Designing a minibinder against Acinetobacter protein ninH

Target, Acinetobacter protein ninH: MTTLFPAEFFDANKGTAYQTALAQFEKPLLKATMIKCHGNQTKAAEILGLNRGTLRKKLDMYGMLNNRGGW

Starting binder: SNNLSSEENLALAGRAFTETHLEIFGDGRPKSLKKVKRTVRRAARKYRNFPEVSQIFLRLAKAVEKRAKNGKVSSSKFIAAFEEAIFQ

Predicted starting complex, target first:
């Protein structure tokens, strides 16, 4: 089995391993989608298959909700 | 075949997934299972020199089959299939 997450990853990320791993994929996808949509959360939610409230929660979780510099 | 660290492979897989997702679902609409699998297999071939990444995409192509509804795969179901593929 080929894996991106060797045993040392799980040792170093005890209690947060799934969240840390998922963020490695979700954060770039959210960022690229928001850039593509020029900050339009409704359109970004459509592309991501999320409702707008869920998208806002994820953006908030990653510190992306207050991007006043724009997308 | 390559000398990428686990962290570099993870970053590459993340970029590859982002590219692939936007290629398929850039208009926000579900796509046919055939189109989704074809695009995912193309990504697997593109990254064939990075086995950790390529194998994720081969597993993804298989994981999407059980997540099609009426022959189509939604973006949210595609993301769920990817989560399955990275933790197998």
């Amino acid at each position: 089995m080929t894996t991106l997450f060797p045993a040392e990853f799980f040792d170093a990320n005890k209690g947060t391993a799934y969240q840390t791993a998922l963020a490695q994929f979700e954060k770039p996808l959210l960022k690229a989608t928001m850039i593509k949509c020029h900050g339009n959360q409704t359109k970004a939610a459509e592309i991501l298959g999320l409702n707008r409230g869920t998208l806002r929660k994820k953006l908030d979780m990653y510190g992306m909700l207050n991007n006043r510099g724009g997308w | 075949s390559n000398n990428l660290s686990s962290e570099e492979n993870l970053a590459l897989a993340g970029r590859a997934f982002t590219e692939t997702h936007l290629e398929i679902f850039g208009d926000g609409r579900p796509k046919s299972l055939k189109k989704v699998k074809r695009t995912v297999r193309r990504a697997a071939r593109k990254y064939r020199n990075f086995p950790e990444v390529s194998q994720i995409f081969l597993r993804l192509a298989k994981a999407v089959e059980k997540r099609a509804k009426n022959g189509k795969v939604s973006s949210s179901k595609f993301i769920a299939a990817f989560e399955e593929a990275i933790f197998q």

All structures and binding outcomes here are computed predictions, not experimental measurements.

1. The first design carries T18I and F25L in binder helix 1. Next to the parent sequence, here the starting binder, it is predicted to bind far worse. Binder Thr18 originally rests against target Leu29 and hydrogen bonds to its backbone, while binder Phe25 only grazes target Ile47. An isoleucine side chain cannot hydrogen bond, which may matter, but the variant has no reliable modelled placement and the mutations cannot be judged separately.

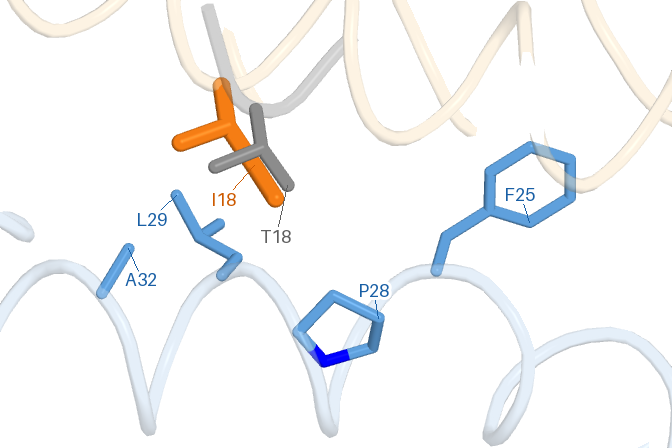
T18I beside target Phe25, Pro28, Leu29 and Ala32, with the old side chain gray, the new one orange and target residues blue. In every panel, a dashed line is a polar contact in that particular model; the discussion ignores those that don't recur across predictions.

2. This design pairs H21L in helix 1 with F82Y in helix 4. Versus the parent sequence, it is expected to be a much weaker binder. Binder His21 had lain against target Leu29, Ile47 and Leu48, and binder Phe82 against target Phe25. Both hydrophobic patches face new side chains at once, and the resulting complex is too uncertain to show which change does the harm.

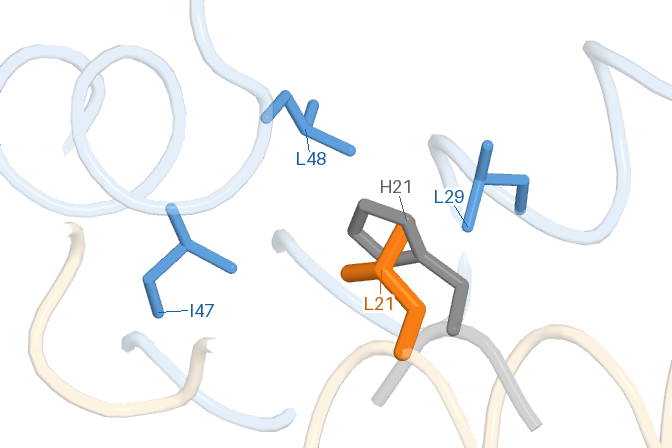
H21L near target Leu29, Ile47 and Leu48.

3. Introduced alone into helix 4, F87L gives a predicted affinity that is severely compromised. Binder Phe87 had nestled among target Phe5, Tyr18, Ala21 and Leu22, whereas the variant finds no convincing position. Leucine is also hydrophobic, so this site probably needs the size or flat face of the ring.

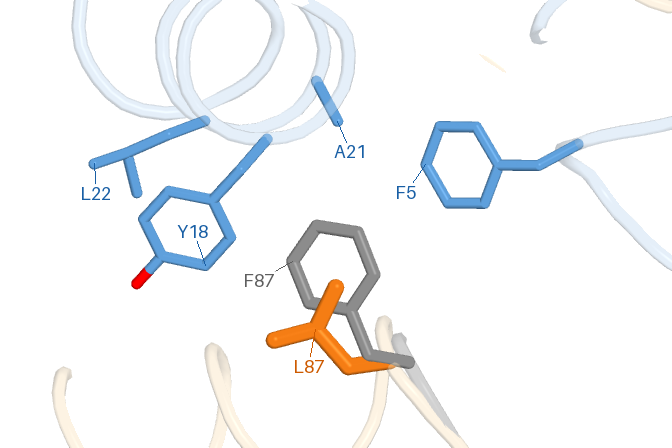
F87L among target Phe5, Tyr18, Ala21 and Leu22.

4. Next to the parent sequence, the S75P variant, altered in helix 4, is predicted to bind better. Binder Ser75 had hydrogen bonded to the backbone of target Ile47 and Leu48; proline instead presses its nonpolar ring against them. Binder Ile79 now reaches target Leu48, and binder His21 trades its packing against that pair for a hydrogen bond to the Ile47 backbone. This rearranged fit plausibly explains the gain, and S75P is carried forward.

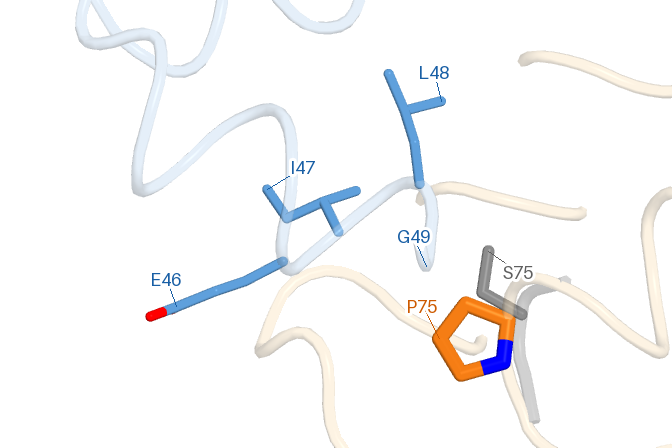
S75P beside target Glu46, Ile47, Leu48 and Gly49.

5. Versus the new parent sequence, a design with F25M and F87L is expected to be the weaker binder. Binder Met25 skims target Ile47 just as phenylalanine did. Binder Leu87 keeps target Tyr18 but loses Phe5, Ala21 and Leu22, making the missing ring at 87 the likelier cause.

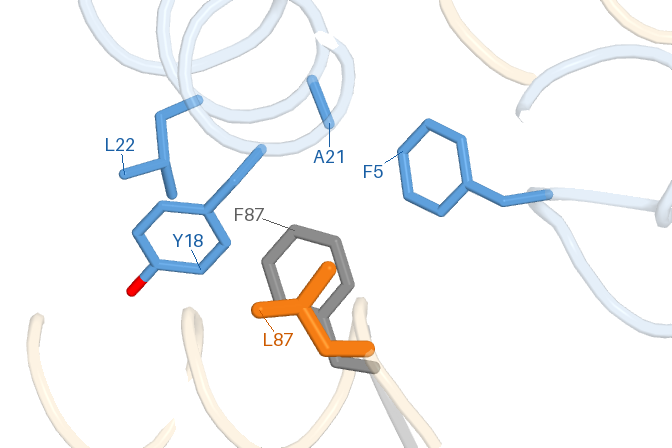
F87L with target Phe5, Tyr18, Ala21 and Leu22.

6. Together, E52Q in helix 3 and F87I give a computed affinity that is greatly reduced. Binder Gln52 meets target Thr2 and Leu4, where glutamate only brushed Thr2, and binder Pro75 adds target Gly49. However, binder Ile87 retains just a faint touch on target Tyr18. The added contacts apparently cannot replace those of the aromatic ring.

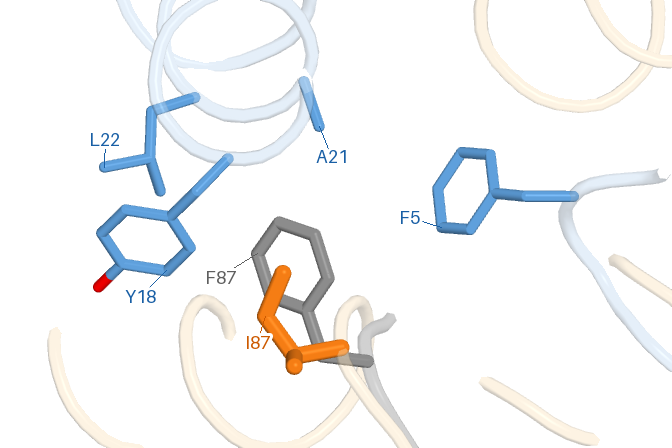
F87I among target Phe5, Tyr18, Ala21 and Leu22.

7. This design combines A11S and H21F in helix 1 with P75S and S76A in helix 4. Next to the parent sequence, it is predicted to bind better. Binder Phe21 gives up histidine's hydrogen bond but covers target Leu29, Ile47 and Leu48, a nonpolar patch suited to its ring. The restored binder Ser75 hydrogen bonds to the backbone of target Ile47 and Gly49. Binder residue 11 makes no lasting contact in either form, Ala76 sits more loosely on target Gly49 than serine did, and binder Ile79 leaves target Leu29 and Leu48. Positions 21 and 75 are plausible contributors, though neither is isolated. All four mutations are kept.

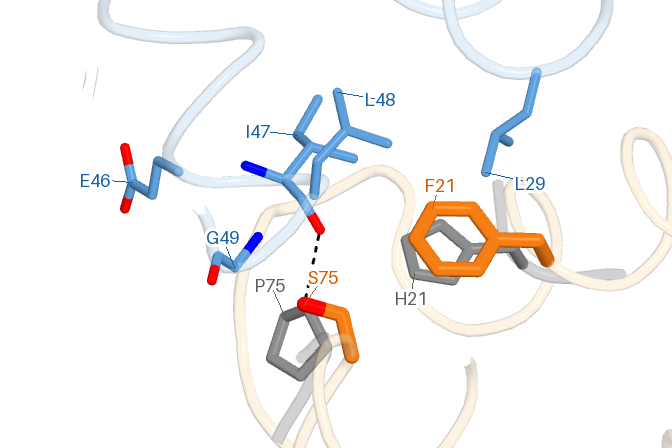
P75S and H21F near target Leu29, Ile47, Leu48 and Gly49.

8. Versus that parent sequence, the design with S11A, E52I, I86M and F87I is modelled as the weaker binder. Binder Ala11 now grazes target Gln24, binder Ile52 extends from target Thr3 to Thr2 and Leu4 as well, and binder Met86 adds target Leu4 to Phe5 and Phe25. Yet binder Ile87 holds nothing steadily, where phenylalanine had engaged target Phe10, Tyr18, Ala21 and Leu22. Again, that loss seems to outweigh gains near the target's N terminus.

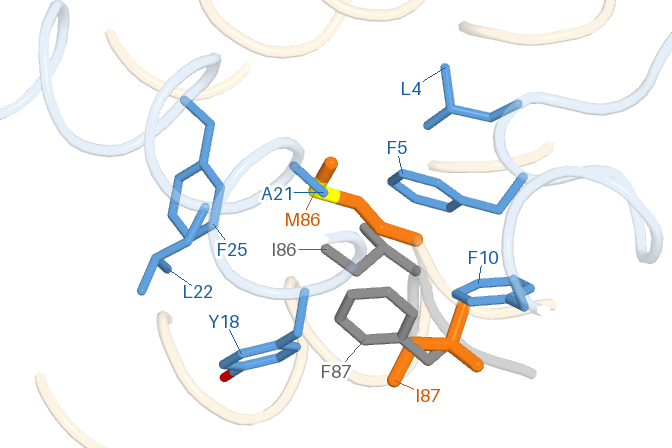
I86M and F87I near target Leu4, Phe5, Phe10, Tyr18, Ala21, Leu22 and Phe25.

9. Introduced together, L10M, F21D, I56W and F82W give a predicted affinity that is far lower. In the parent sequence, binder Leu10 contacts target Leu4, Phe5, Gln24 and Phe25, binder Ile56 in helix 3 meets target Leu4, and binder Phe82 meets target Phe25. The variant cannot be placed with confidence. Aspartate would bring charge to the nonpolar patch under binder Phe21, and the tryptophans may crowd the interface, but both explanations are inferences.

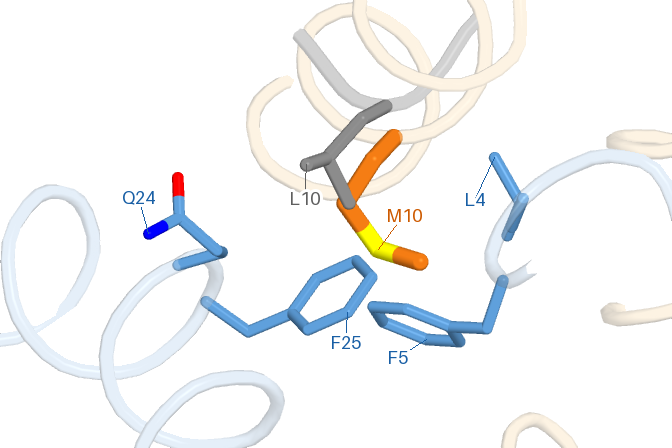
L10M beside target Leu4, Phe5, Gln24 and Phe25.

10. Next to the parent sequence, the design with F21D and L22P is predicted to bind far worse. Binder Phe21 had covered target Leu29, Ile47 and Leu48, with binder Leu22 against target Ala32; now no dependable complex emerges. Burying a carboxylate is costly, and proline can break helix 1, so either mutation could be responsible.

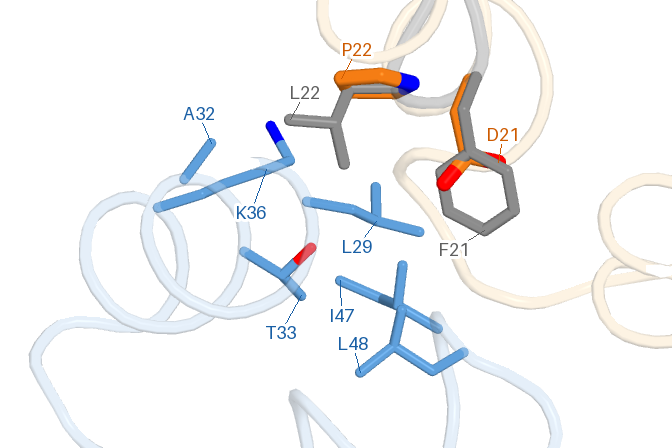
F21D and L22P near target Leu29, Ala32, Ile47 and Leu48.

11. Versus the parent sequence, the design with F25M and F82Y is expected to be the stronger binder. The direct contacts explain little: binder residue 25 still skims target Ile47, and binder residue 82 still lies on target Phe25. Elsewhere, binder Phe17 replaces Leu10 and Ala13 against target Phe25, binder Thr18 gains target Pro28, and binder Ser75 exchanges its hydrogen bond to target Gly49 for packing against Leu48. This reseating may be the benefit, and both mutations are carried forward. Since tyrosine is acceptable here, H21L becomes the likelier problem in design 2, although the backgrounds differ.

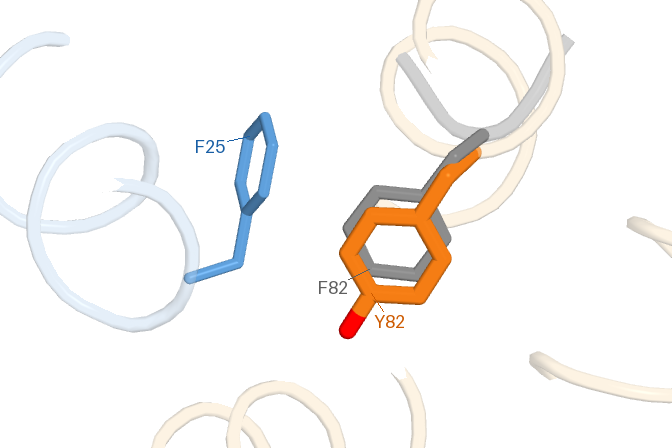
F82Y beside target Phe25.

12. Introduced into helix 4, Y82F and E83F give a computed affinity that is reduced. Binder Phe83 keeps glutamate's contacts with target Leu22 and Phe25 and removes a negative charge near target Glu26, which might seem helpful. Binder residue 82 stays on target Phe25. However, binder Leu10 and Ala13 displace Phe17 from that ring, and binder Thr18 loses both target Pro28 and its hydrogen bond to Leu29. The reversal suggests that Tyr82 helps seat helix 1, but E83F could also contribute.

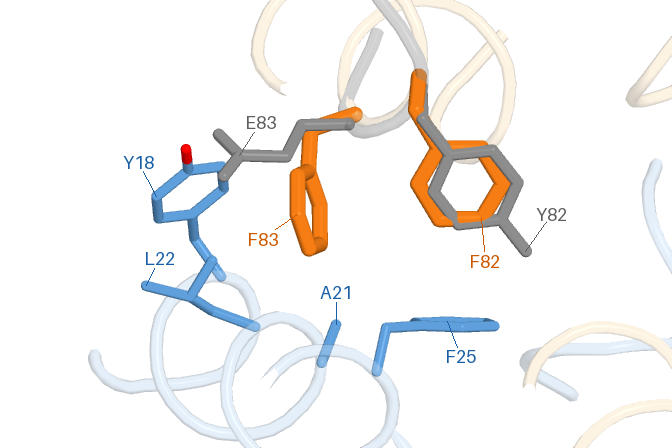
E83F and Y82F near target Tyr18, Ala21, Leu22 and Phe25.

13. Next to the parent sequence, the E7A variant is predicted to bind about equally well. Glutamate and alanine at this helix 1 position both scarcely reach target Gln24, so the side chain probably contributes little. The mutation is not kept.

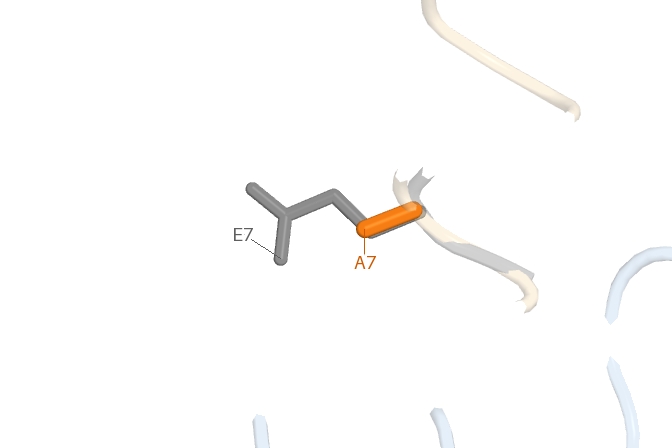
E7A, with no target residue near enough to be drawn.

14. Versus the parent sequence, the G28S variant is expected to be about as good a binder. Glycine in this binder loop only brushes target Glu46 and Ile47, whereas serine settles against both. The added contact brings no evident advantage, and glycine stays.

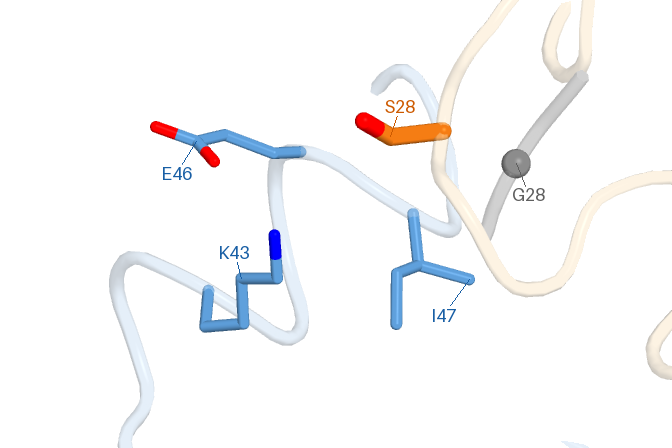
G28S beside target Lys43, Glu46 and Ile47.

15. Introduced into helix 4, I79V and I86R give a predicted affinity that is severely compromised. Binder Ile79 had spanned target Phe25, Leu29 and Leu48, and binder Ile86 had leaned on target Phe25. The variant's placement is unresolved. Valine shortens one nonpolar side chain, while arginine brings charge to a hydrophobic surface, probably the larger disturbance.

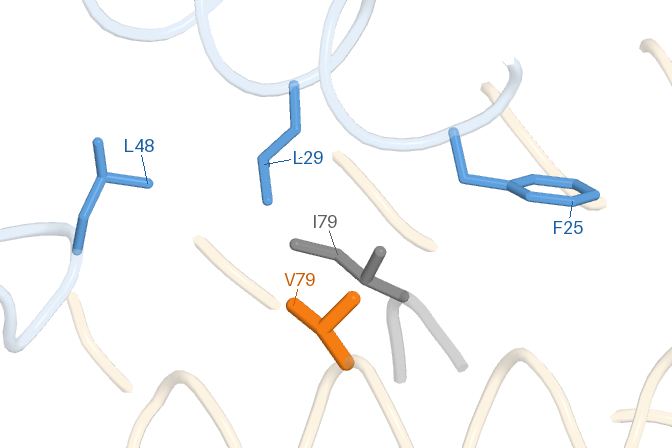
I79V near target Phe25, Leu29 and Leu48.

16. Next to the parent sequence, the design with E7Y and I79V is predicted to bind about equally well. Binder Tyr7 rests on target Gln24, which glutamate hardly reached, while binder Val79 keeps target Phe25 but loses Leu29 and Leu48. This points to I86R as the main liability in design 15, unless Tyr7 masks a cost of valine. Neither mutation is kept.

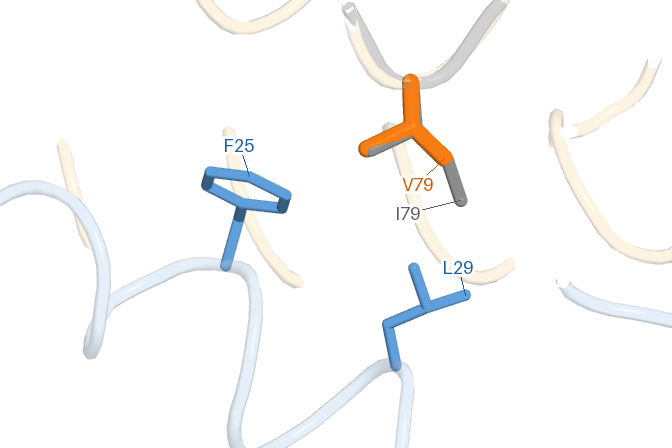
I79V beside target Phe25 and Leu29.

The best overall is design 11, which has a confidently modelled interface and is predicted to bind far better than the starting binder. It differs from the start by A11S, H21F, F25M, S76A and F82Y.

Final binder: SNNLSSEENLSLAGRAFTETFLEIMGDGRPKSLKKVKRTVRRAARKYRNFPEVSQIFLRLAKAVEKRAKNGKVSSAKFIAAYEEAIFQ

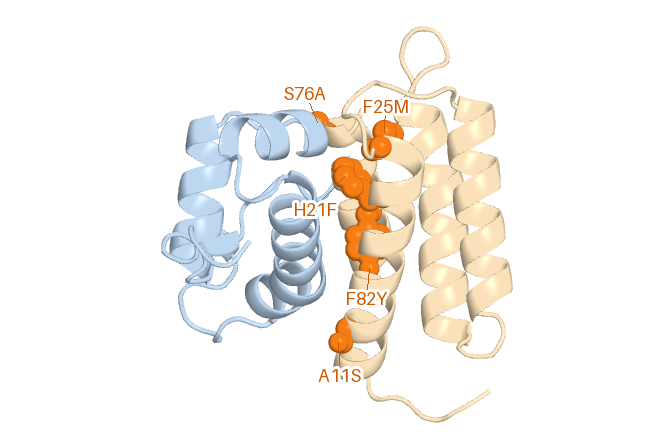
The whole final complex, with the target pale blue, the binder pale orange and side chains that differ from the start as orange spheres.

The predictions favor a largely hydrophobic face built from binder helices 1 and 4. Phenylalanine is preferred at binder position 87, against target Tyr18 and Ala21, and suits position 21, over target Leu29, Ile47 and Leu48. Target Phe25 is best surrounded by aromatic and aliphatic side chains, here binder Phe17, Ile79, Tyr82 and Ile86, with Glu83 alongside. Binder Leu10 and Leu22 extend the nonpolar face, while the small hydroxyl residues Thr18 and Ser75 hydrogen bond to the target backbone at Leu29 and Ile47, respectively.

The predictions disfavor leucine or isoleucine at binder position 87. With less certainty, because these mutations come in combinations, they also disfavor aspartate or leucine at 21, arginine at 86, proline at 22 and isoleucine at 18. Extra contacts from binder positions 7, 28 and 52 show no clear predicted benefit, so preserving the hydrophobic center comes first.